Supplementary Note: Stepwise edits to an antibody Fv against a cupin domain-containing protein

The target is a cupin domain-containing protein from Armatimonadota bacterium, and its sequence is MRKITLSELPESALPAETGTVLRRFTGGENLTLARITFAAGSVLPGHAHVNEQFTVVLEGTLRFVGKDGETTDVHAGEVMHLPPHVFHGATALTDATVLDVFAPVRADWGTPQAG
The binder is an antibody Fv, a VH paired with a VL, and its starting sequence is VH: QVQLVQSGAEVKKPGSSVKVSCKASGGLYRNDLISWVRQAPGQGLEWMGWITYGYGTTNYAQKFQGRVIITADESSNTAYMELNSLKSEDTAVYYCAKDDYDPYLKSGEDYPYALDIWGQGTMVTVSS VL: DIVLTQTPLSLPVSLGDQASISCRSSQSVKSIWGNNLLHWYLQKPGQSPKLLIYKASNRASGVPDRFSGSGSGTDFTLKISRVEAEDLGVYFCSQYTEDIELTFGAGTKLELK

Predicted complex (target, then binder):
Amino acid sequence: MRKITLSELPESALPAETGTVLRRFTGGENLTLARITFAAGSVLPGHAHVNEQFTVVLEGTLRFVGKDGETTDVHAGEVMHLPPHVFHGATALTDATVLDVFAPVRADWGTPQAG
Amino acid sequence: QVQLVQSGAEVKKPGSSVKVSCKASGGLYRNDLISWVRQAPGQGLEWMGWITYGYGTTNYAQKFQGRVIITADESSNTAYMELNSLKSEDTAVYYCAKDDYDPYLKSGEDYPYALDIWGQGTMVTVSS
Amino acid sequence: DIVLTQTPLSLPVSLGDQASISCRSSQSVKSIWGNNLLHWYLQKPGQSPKLLIYKASNRASGVPDRFSGSGSGTDFTLKISRVEAEDLGVYFCSQYTEDIELTFGAGTKLELK
């Protein structure tokens, strides 16, 4: 068993339409775990992926946007479940910190490297 | 490699419904997409929608929203497409299809949605 | 709604010719990460479609290297360097959009002169 300190993992940007969205991530054989920080007003464009995703909001509020423009606000202590292939975009209504869990691993993200 | 085997040809009257089956011979991942595509005689390909096999989540083309119901039964390795309120212009060959995408090898934001594996097709004829 | 326009609709060839088929999208099919989500299929008479090229330029497994795809954004081309009899049929392009609709072009029939 191995302790991992998320704040020591390399930080990299996600492609935001507006603002700043930064990730730190680690993965095992089956899962990727990522801490994602959003500056208030930041927007991630809509997308979908094969990975099932849970987004746990740790601080702030994140607005999810579905394929028909429907929105769901997720507050600190709440979780968004995104089944595989479900289209989603996100807008940070405040500064926000979330924990994303993906299954299977985000192979496209590669392996984390010391920062 | 997975093979998709579809139910046999059907002749239907206008206003009725048809339900076509698509059985996978081999393992499917629960996050596999099963798409349905139709082709009217002498015409092109028309995507109708897809289901996430093990999750039951569906995505329907706007043209078919409200008339199509796509389902899956994990216990029988079978997906189904039901098309309601049939009209003569619904006469077509109906295909099920899936990608050969291994989610454990190529996961991420650039899922191709390319259809590698196709069923043999099911002719549905709608005539009075 | 993304419309794919294929040209020509019919392409008469002699065996051994080069062939070039165009697919033009009404909107960019490039993902936010810069990849072109455009694919090419061949449907031979009486058969199901078969994937040839995915993501604009990648050959599917078992596809001969005489097939190549190119293009970006809205304009895409499938080329066959030396047409063989087994290449005859109807070619379709397809794309996926961010509003999650998969659409096909109308098709290009590759046929003998």

Residues are numbered sequentially along each chain, so antibody positions do not follow a standard antibody scheme. Every structure and every outcome below is computed from modelled interfaces; nothing has been measured, and whether any of these designs binds is unknown.

In the starting model the binder covers a mostly loop-built surface of the target. VH supplies most of the contact. From CDR-H1, N31 hydrogen-bonds to the backbone of target V50 and L33 lies against target H85. From CDR-H2, W50 and T52 also meet H85, Y55 reaches target E52, P83 and P84, and N59 hydrogen-bonds to target K67. CDR-H3 spreads Y101, P103, Y104, Y111 and Y113 over target V50, H85 and P104. VL adds W33 against target P15 and I100 against target F87. Each step below edits the incumbent, the best design so far, and an edit is carried forward only if it replaces the incumbent.

1. Under VH L33→V + Y104→E, binding to the target is predicted to be worse, and the starting design remains the incumbent. V33 in CDR-H1 still rests on target H85, as L33 did, though with a smaller side chain. In CDR-H3, Y104 lay against target P104, whereas E104 has no steady partner, and neighbouring P103 loses target V50. A charged side chain is probably a poor substitute for an aromatic ring against proline, but the pair was not separated.

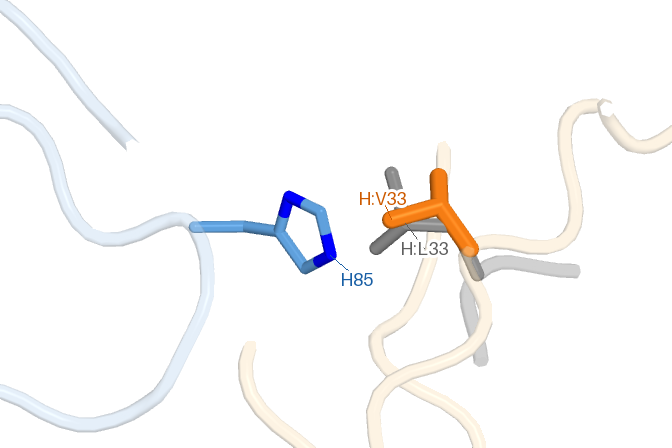
VH L33→V beside target H85, with the old side chain in gray, the new one in orange and the target in blue. Each close-up shows one of several predicted models, with close polar atoms joined by dashes; a bond that most other predictions lack is treated as absent in the text.

2. Probably, VH Y55→P leaves the binder binding the target less tightly, so the incumbent stands. In CDR-H2, Y55 hydrogen-bonds to target E52 and lies across E52, P83 and P84. P55 keeps only P84, and N31 and Y101 of VH both lose target V50. The likely reason is that proline has neither the broad ring nor the hydroxyl that tyrosine brings to this mix of acidic and nonpolar residues.

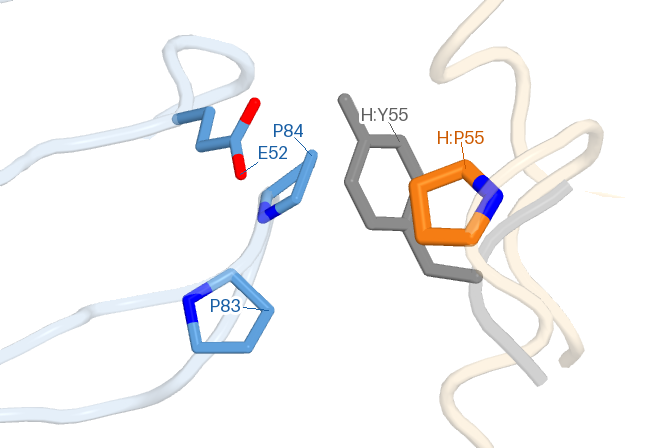
VH Y55→P beside target E52, P83 and P84.

3. The binder is altered by VH Y113→F, and its grip on the target is thereby loosened, according to the model; the incumbent is kept. Y113, near the end of CDR-H3, hydrogen-bonds to target H85. F113 is the same ring without the hydroxyl, and it makes no steady contact. This is a single edit, so the lost hydrogen bond is the natural explanation.

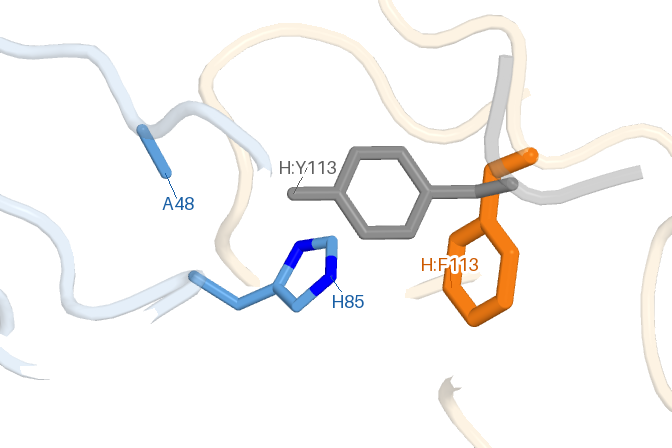
VH Y113→F beside target A48 and H85.

4. Under VH E109→P + Y111→F, binding to the target is expected to be worse, and the incumbent is unchanged. Both residues sit in CDR-H3. E109 only grazes target D108, and P109 loses even that. F111 still lies against target V50 and H85, just as Y111 did. Since the main contacts survive, the loss may come from the polar groups removed, but the model does not show which edit matters.

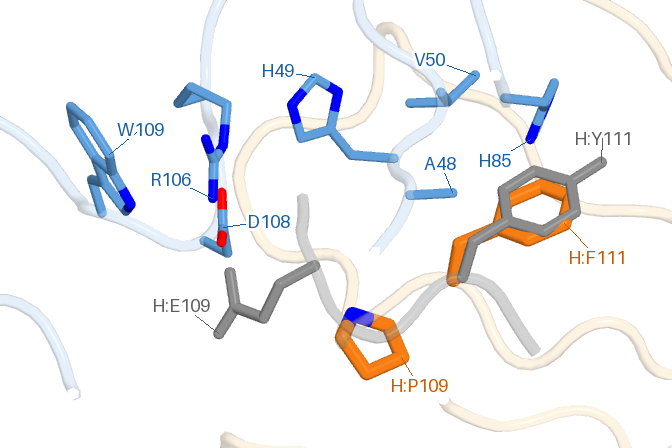
VH E109→P and Y111→F beside target residues including V50, H85 and D108.

5. Probably, VL E98→D + I100→T leaves the binder binding the target about as tightly as before, and the incumbent is retained. In CDR-L3, E98 brushes target G46 and F87, while D98 reaches only F87, and lightly. I100 rests on F87, but the smaller, more polar T100 has no steady contact. On the starting design, then, this part of VL seems to contribute little, although opposing effects of the two edits could also cancel.

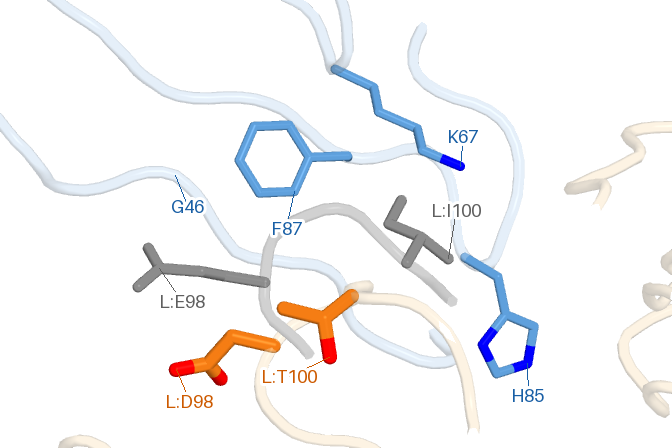
VL E98→D and I100→T beside target G46, K67, H85 and F87.

6. The binder is altered by VH L33→G + VL W33→Y, and its predicted grip on the target is thereby greatly loosened; the incumbent stays. Before the edits, VH L33 sits against target H85 and VL W33 against target P15. Afterwards the model settles on no reliable arrangement, so new contacts cannot be compared. Glycine removes the whole nonpolar side chain of L33, which may be part of the cause, but the two edits were not tried apart.

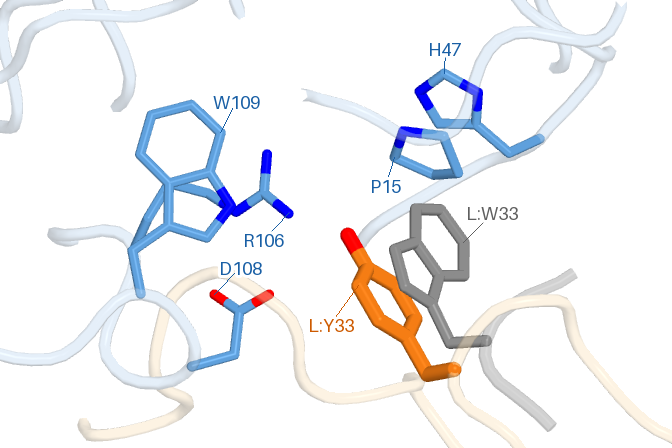
VL W33→Y, with the variant laid onto the earlier design's pose, beside target residues including P15 and H47.

7. Under VH P103→D + Y111→D, binding to the target is predicted to be essentially unaffected, so the incumbent is not replaced. P103 had touched target V50 and P104, and Y111 had touched V50 and H85; neither aspartate keeps a steady contact. Y113 also loses its hydrogen bond to H85, and N31 its contact with V50. However, the binder shifts on the target, and VH Y104 now meets V50 and hydrogen-bonds to target N51 and the backbone of V105. These new contacts may offset the losses.

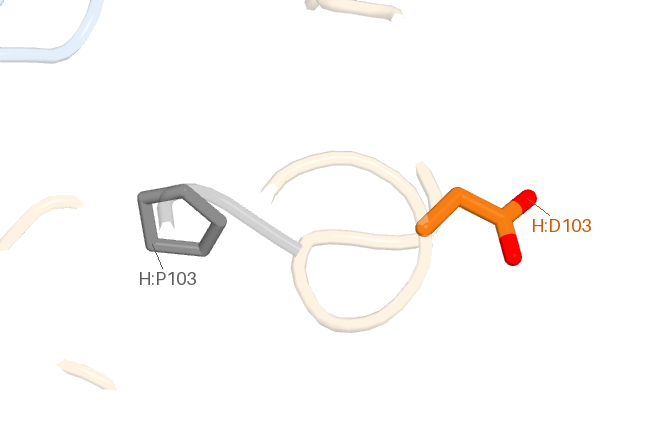
VH P103→D, with the old binder laid onto the new pose and no target residue close enough to be drawn.

8. Probably, VH S107→F leaves the binder binding the target just as tightly, by the model's estimate, and the incumbent is kept. In the starting design, S107 in CDR-H3 only skims target A107 and D108. F107 does no more, touching A107 lightly. Elsewhere VL W33 gains target L14 while VH W50 loses target H85. The larger ring finds no firm partner, which is consistent with the flat result.

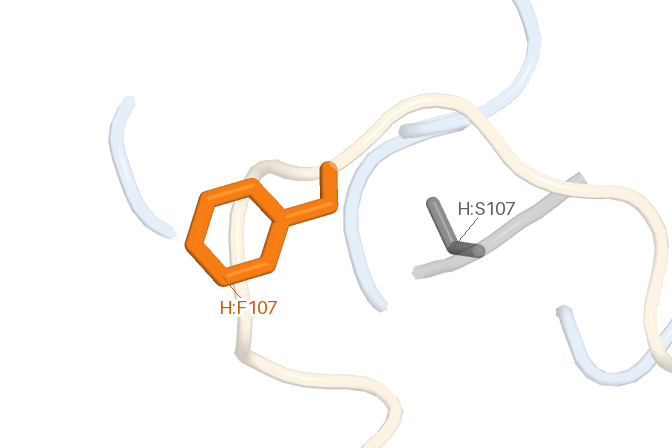
VH S107→F, with the old binder laid onto the new pose and no target residue close enough to be drawn.

9. The binder is altered by VH D102→E + E109→S, and its grip on the target is thereby tightened, in prediction; this design becomes the incumbent, and both edits are carried forward. Position 102 has no steady target contact before or after. E109 had only grazed target D108, whereas S109 hydrogen-bonds to it through both backbone and side chain. S107 now rests on target A107, and Y104 moves from P104 to V105, while N31 and P103 lose V50. Replacing a negative side chain beside an acidic target residue with a small neutral one plausibly helps, though the contribution of D102→E is not isolated.

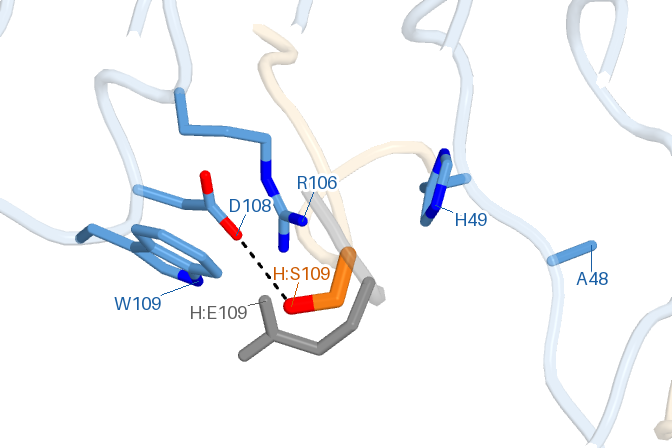
VH E109→S beside target residues including R106 and D108.

10. Under VH Y101→H + S109→D, binding to the target is predicted to be much worse, and the step 9 design remains the incumbent. Y101 had lain against target V50, but H101 has no steady contact. D109 loses both hydrogen bonds to target D108 and merely brushes it. S107 also loses its hydrogen bonds to the backbones of V105 and A107, and P103 loses P104. Two like charges facing each other at D108 would be unfavorable, but the loss of Y101 may matter as much.

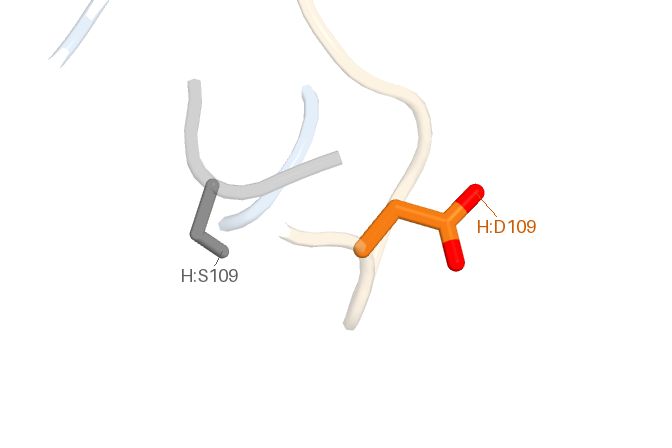
VH S109→D, with the old binder laid onto the new pose and no target residue close enough to be drawn.

11. Probably, VH G108→R + Y111→Q leaves the binder binding the target far less tightly, and the incumbent stands. The backbone of G108 hydrogen-bonds to target N51; R108 loses this and only grazes A107. Q111 keeps just a faint touch on V50 and H85, where Y111 had rested firmly. S107 loses its contacts with V105 and A107 as well. A long charged side chain in place of glycine may disturb this tight stretch of CDR-H3, but the pair leaves the blame shared.

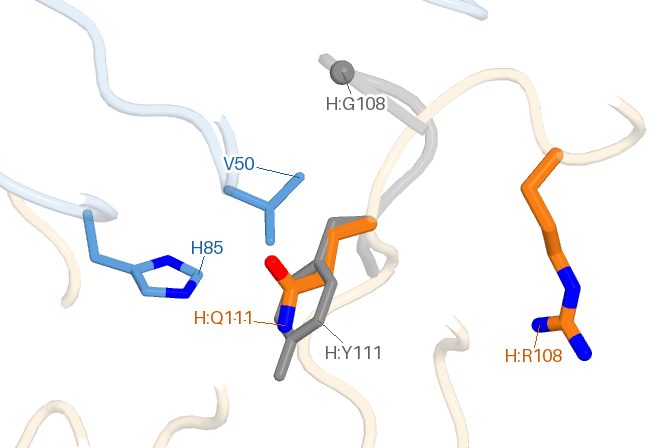
VH G108→R and Y111→Q, with the old binder laid onto the new pose, beside target V50 and H85.

12. The binder is altered by VH Y101→E, and its grip on the target is thereby much loosened, as modelled; the incumbent is kept. Y101 sits against target V50, and E101 makes no steady contact. P103, Y104 and S107 also lose their places on P104, V105 and A107. With only one edit made, the result suggests that a charged side chain cannot replace the tyrosine ring beside nonpolar V50.

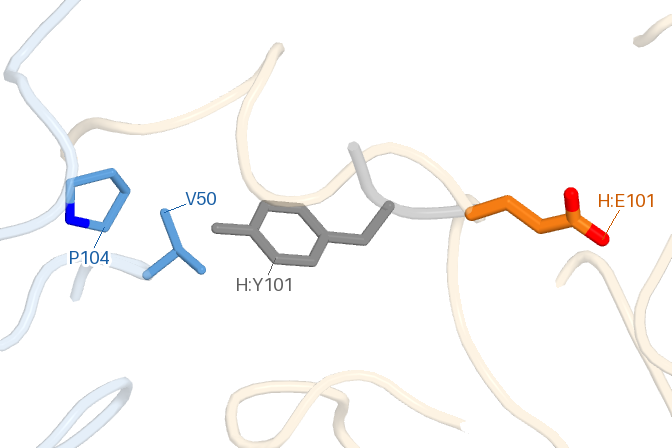
VH Y101→E beside target V50 and P104.

13. Under VL E101→T, binding to the target is predicted to be better, so this edit joins the two VH edits in a new incumbent. Position 101 in CDR-L3 has no steady target contact either before or after. The changes lie elsewhere: VH S107 gains a hydrogen bond to target N51 and contact with R106, and VH D110 now meets D108. In exchange, VH Y104 loses V105, and VL I100 leaves K67 and F87. The edit does remove a negative charge, but the contacts do not explain how that would help.

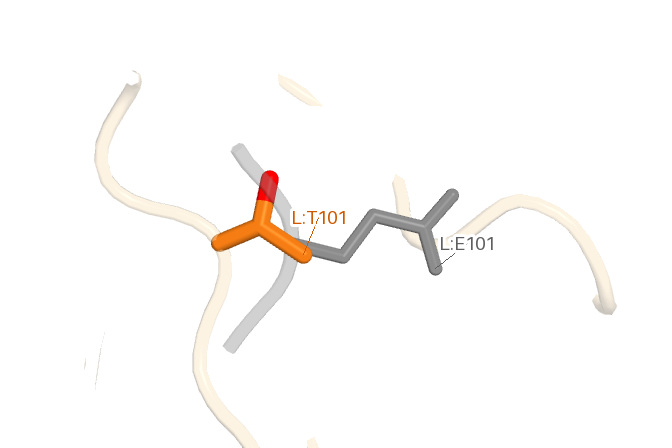
VL E101→T, with no target residue close enough to be drawn.

14. Probably, VL I100→F leaves the binder binding the target far less tightly, and the incumbent is unchanged. In the incumbent, I100 rests on target A48. F100 lies instead against K67 and F87, so it gains contacts of its own. Meanwhile E98 and D99 of VL lose F87, and VH D110 loses D108. The bulkier ring may crowd its neighbours out of place.

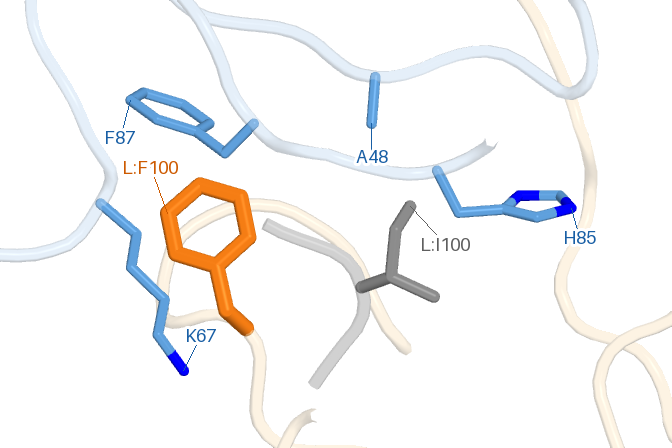
VL I100→F beside target A48, K67, H85 and F87.

15. The binder is altered by VH Y111→F, and its grip on the target is thereby greatly loosened, in the model's estimate; the incumbent stays. F111 still lies against target V50 and H85, as Y111 does. The recorded losses are in VL, where E98 and D99 leave F87 and I100 leaves A48. Only the hydroxyl has gone, so it presumably matters, yet no hydrogen bond from Y111 to the target is seen, and the contacts do not explain the size of the effect.

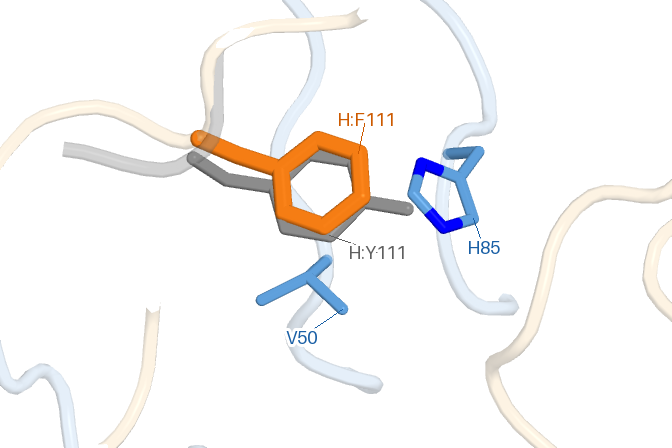
VH Y111→F beside target V50 and H85.

16. Under VH Y111→L, binding to the target is expected to be much worse, and the incumbent is retained. L111 keeps target V50 but loses H85. S107 also gives up its hydrogen bonds to N51 and the backbone of V105, along with its contact with R106. Leucine is nonpolar but lacks both ring and hydroxyl, which probably makes it a poor match for the histidine.

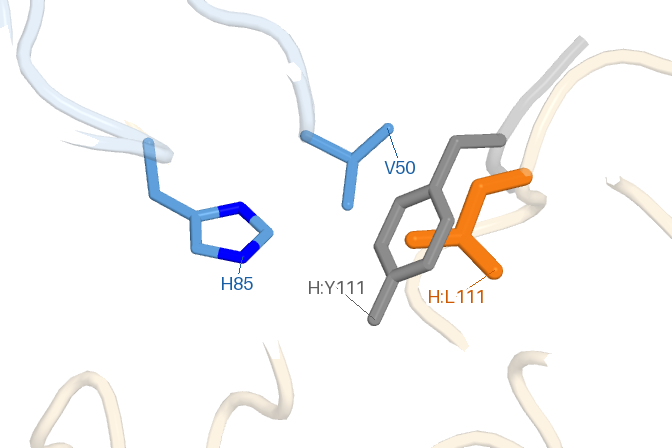
VH Y111→L beside target V50 and H85.

The best design overall is therefore the one from step 13, carrying VH D102→E + E109→S and VL E101→T. It is predicted to bind much better than the starting design, with moderate confidence in its modelled interface, and its sequence is VH: QVQLVQSGAEVKKPGSSVKVSCKASGGLYRNDLISWVRQAPGQGLEWMGWITYGYGTTNYAQKFQGRVIITADESSNTAYMELNSLKSEDTAVYYCAKDDYEPYLKSGSDYPYALDIWGQGTMVTVSS VL: DIVLTQTPLSLPVSLGDQASISCRSSQSVKSIWGNNLLHWYLQKPGQSPKLLIYKASNRASGVPDRFSGSGSGTDFTLKISRVEAEDLGVYFCSQYTEDITLTFGAGTKLELK

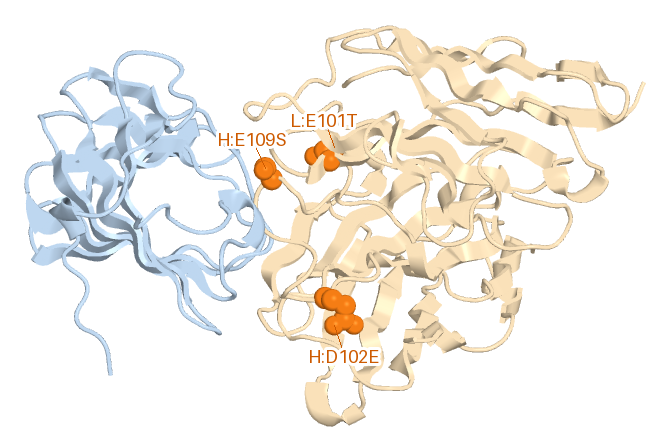
The whole final complex, with the target in pale blue, the binder in pale orange and the side chains that differ from the start as orange spheres.

What this target wants, as far as the predictions go, is a VH-led interface centred on target V50 and H85. They favor tyrosine at VH 113, for its hydrogen bond to H85, and at VH 55, where ring and hydroxyl together serve E52, P83 and P84. They favor an aromatic, uncharged residue at VH 101, against V50. At VH 111 tyrosine is the safest choice: phenylalanine and leucine alone are each much worse, and glutamine fares badly in a pair. Aspartate there was neutral, but only alongside P103→D and a shifted pose.

Next to target D108, the predictions favor a small, neutral, polar residue such as serine at VH 109; proline and aspartate both appear in losing pairs. Leucine at VH 33, glycine at VH 108 and tryptophan at VL 33 look worth keeping, on evidence from paired edits only. At VL 100, phenylalanine is best avoided, while threonine was tolerated in a pair on the starting design. Finally, VL E101→T is a reminder that a residue with no visible contact can still shift the prediction, and that contacts alone do not account for every result.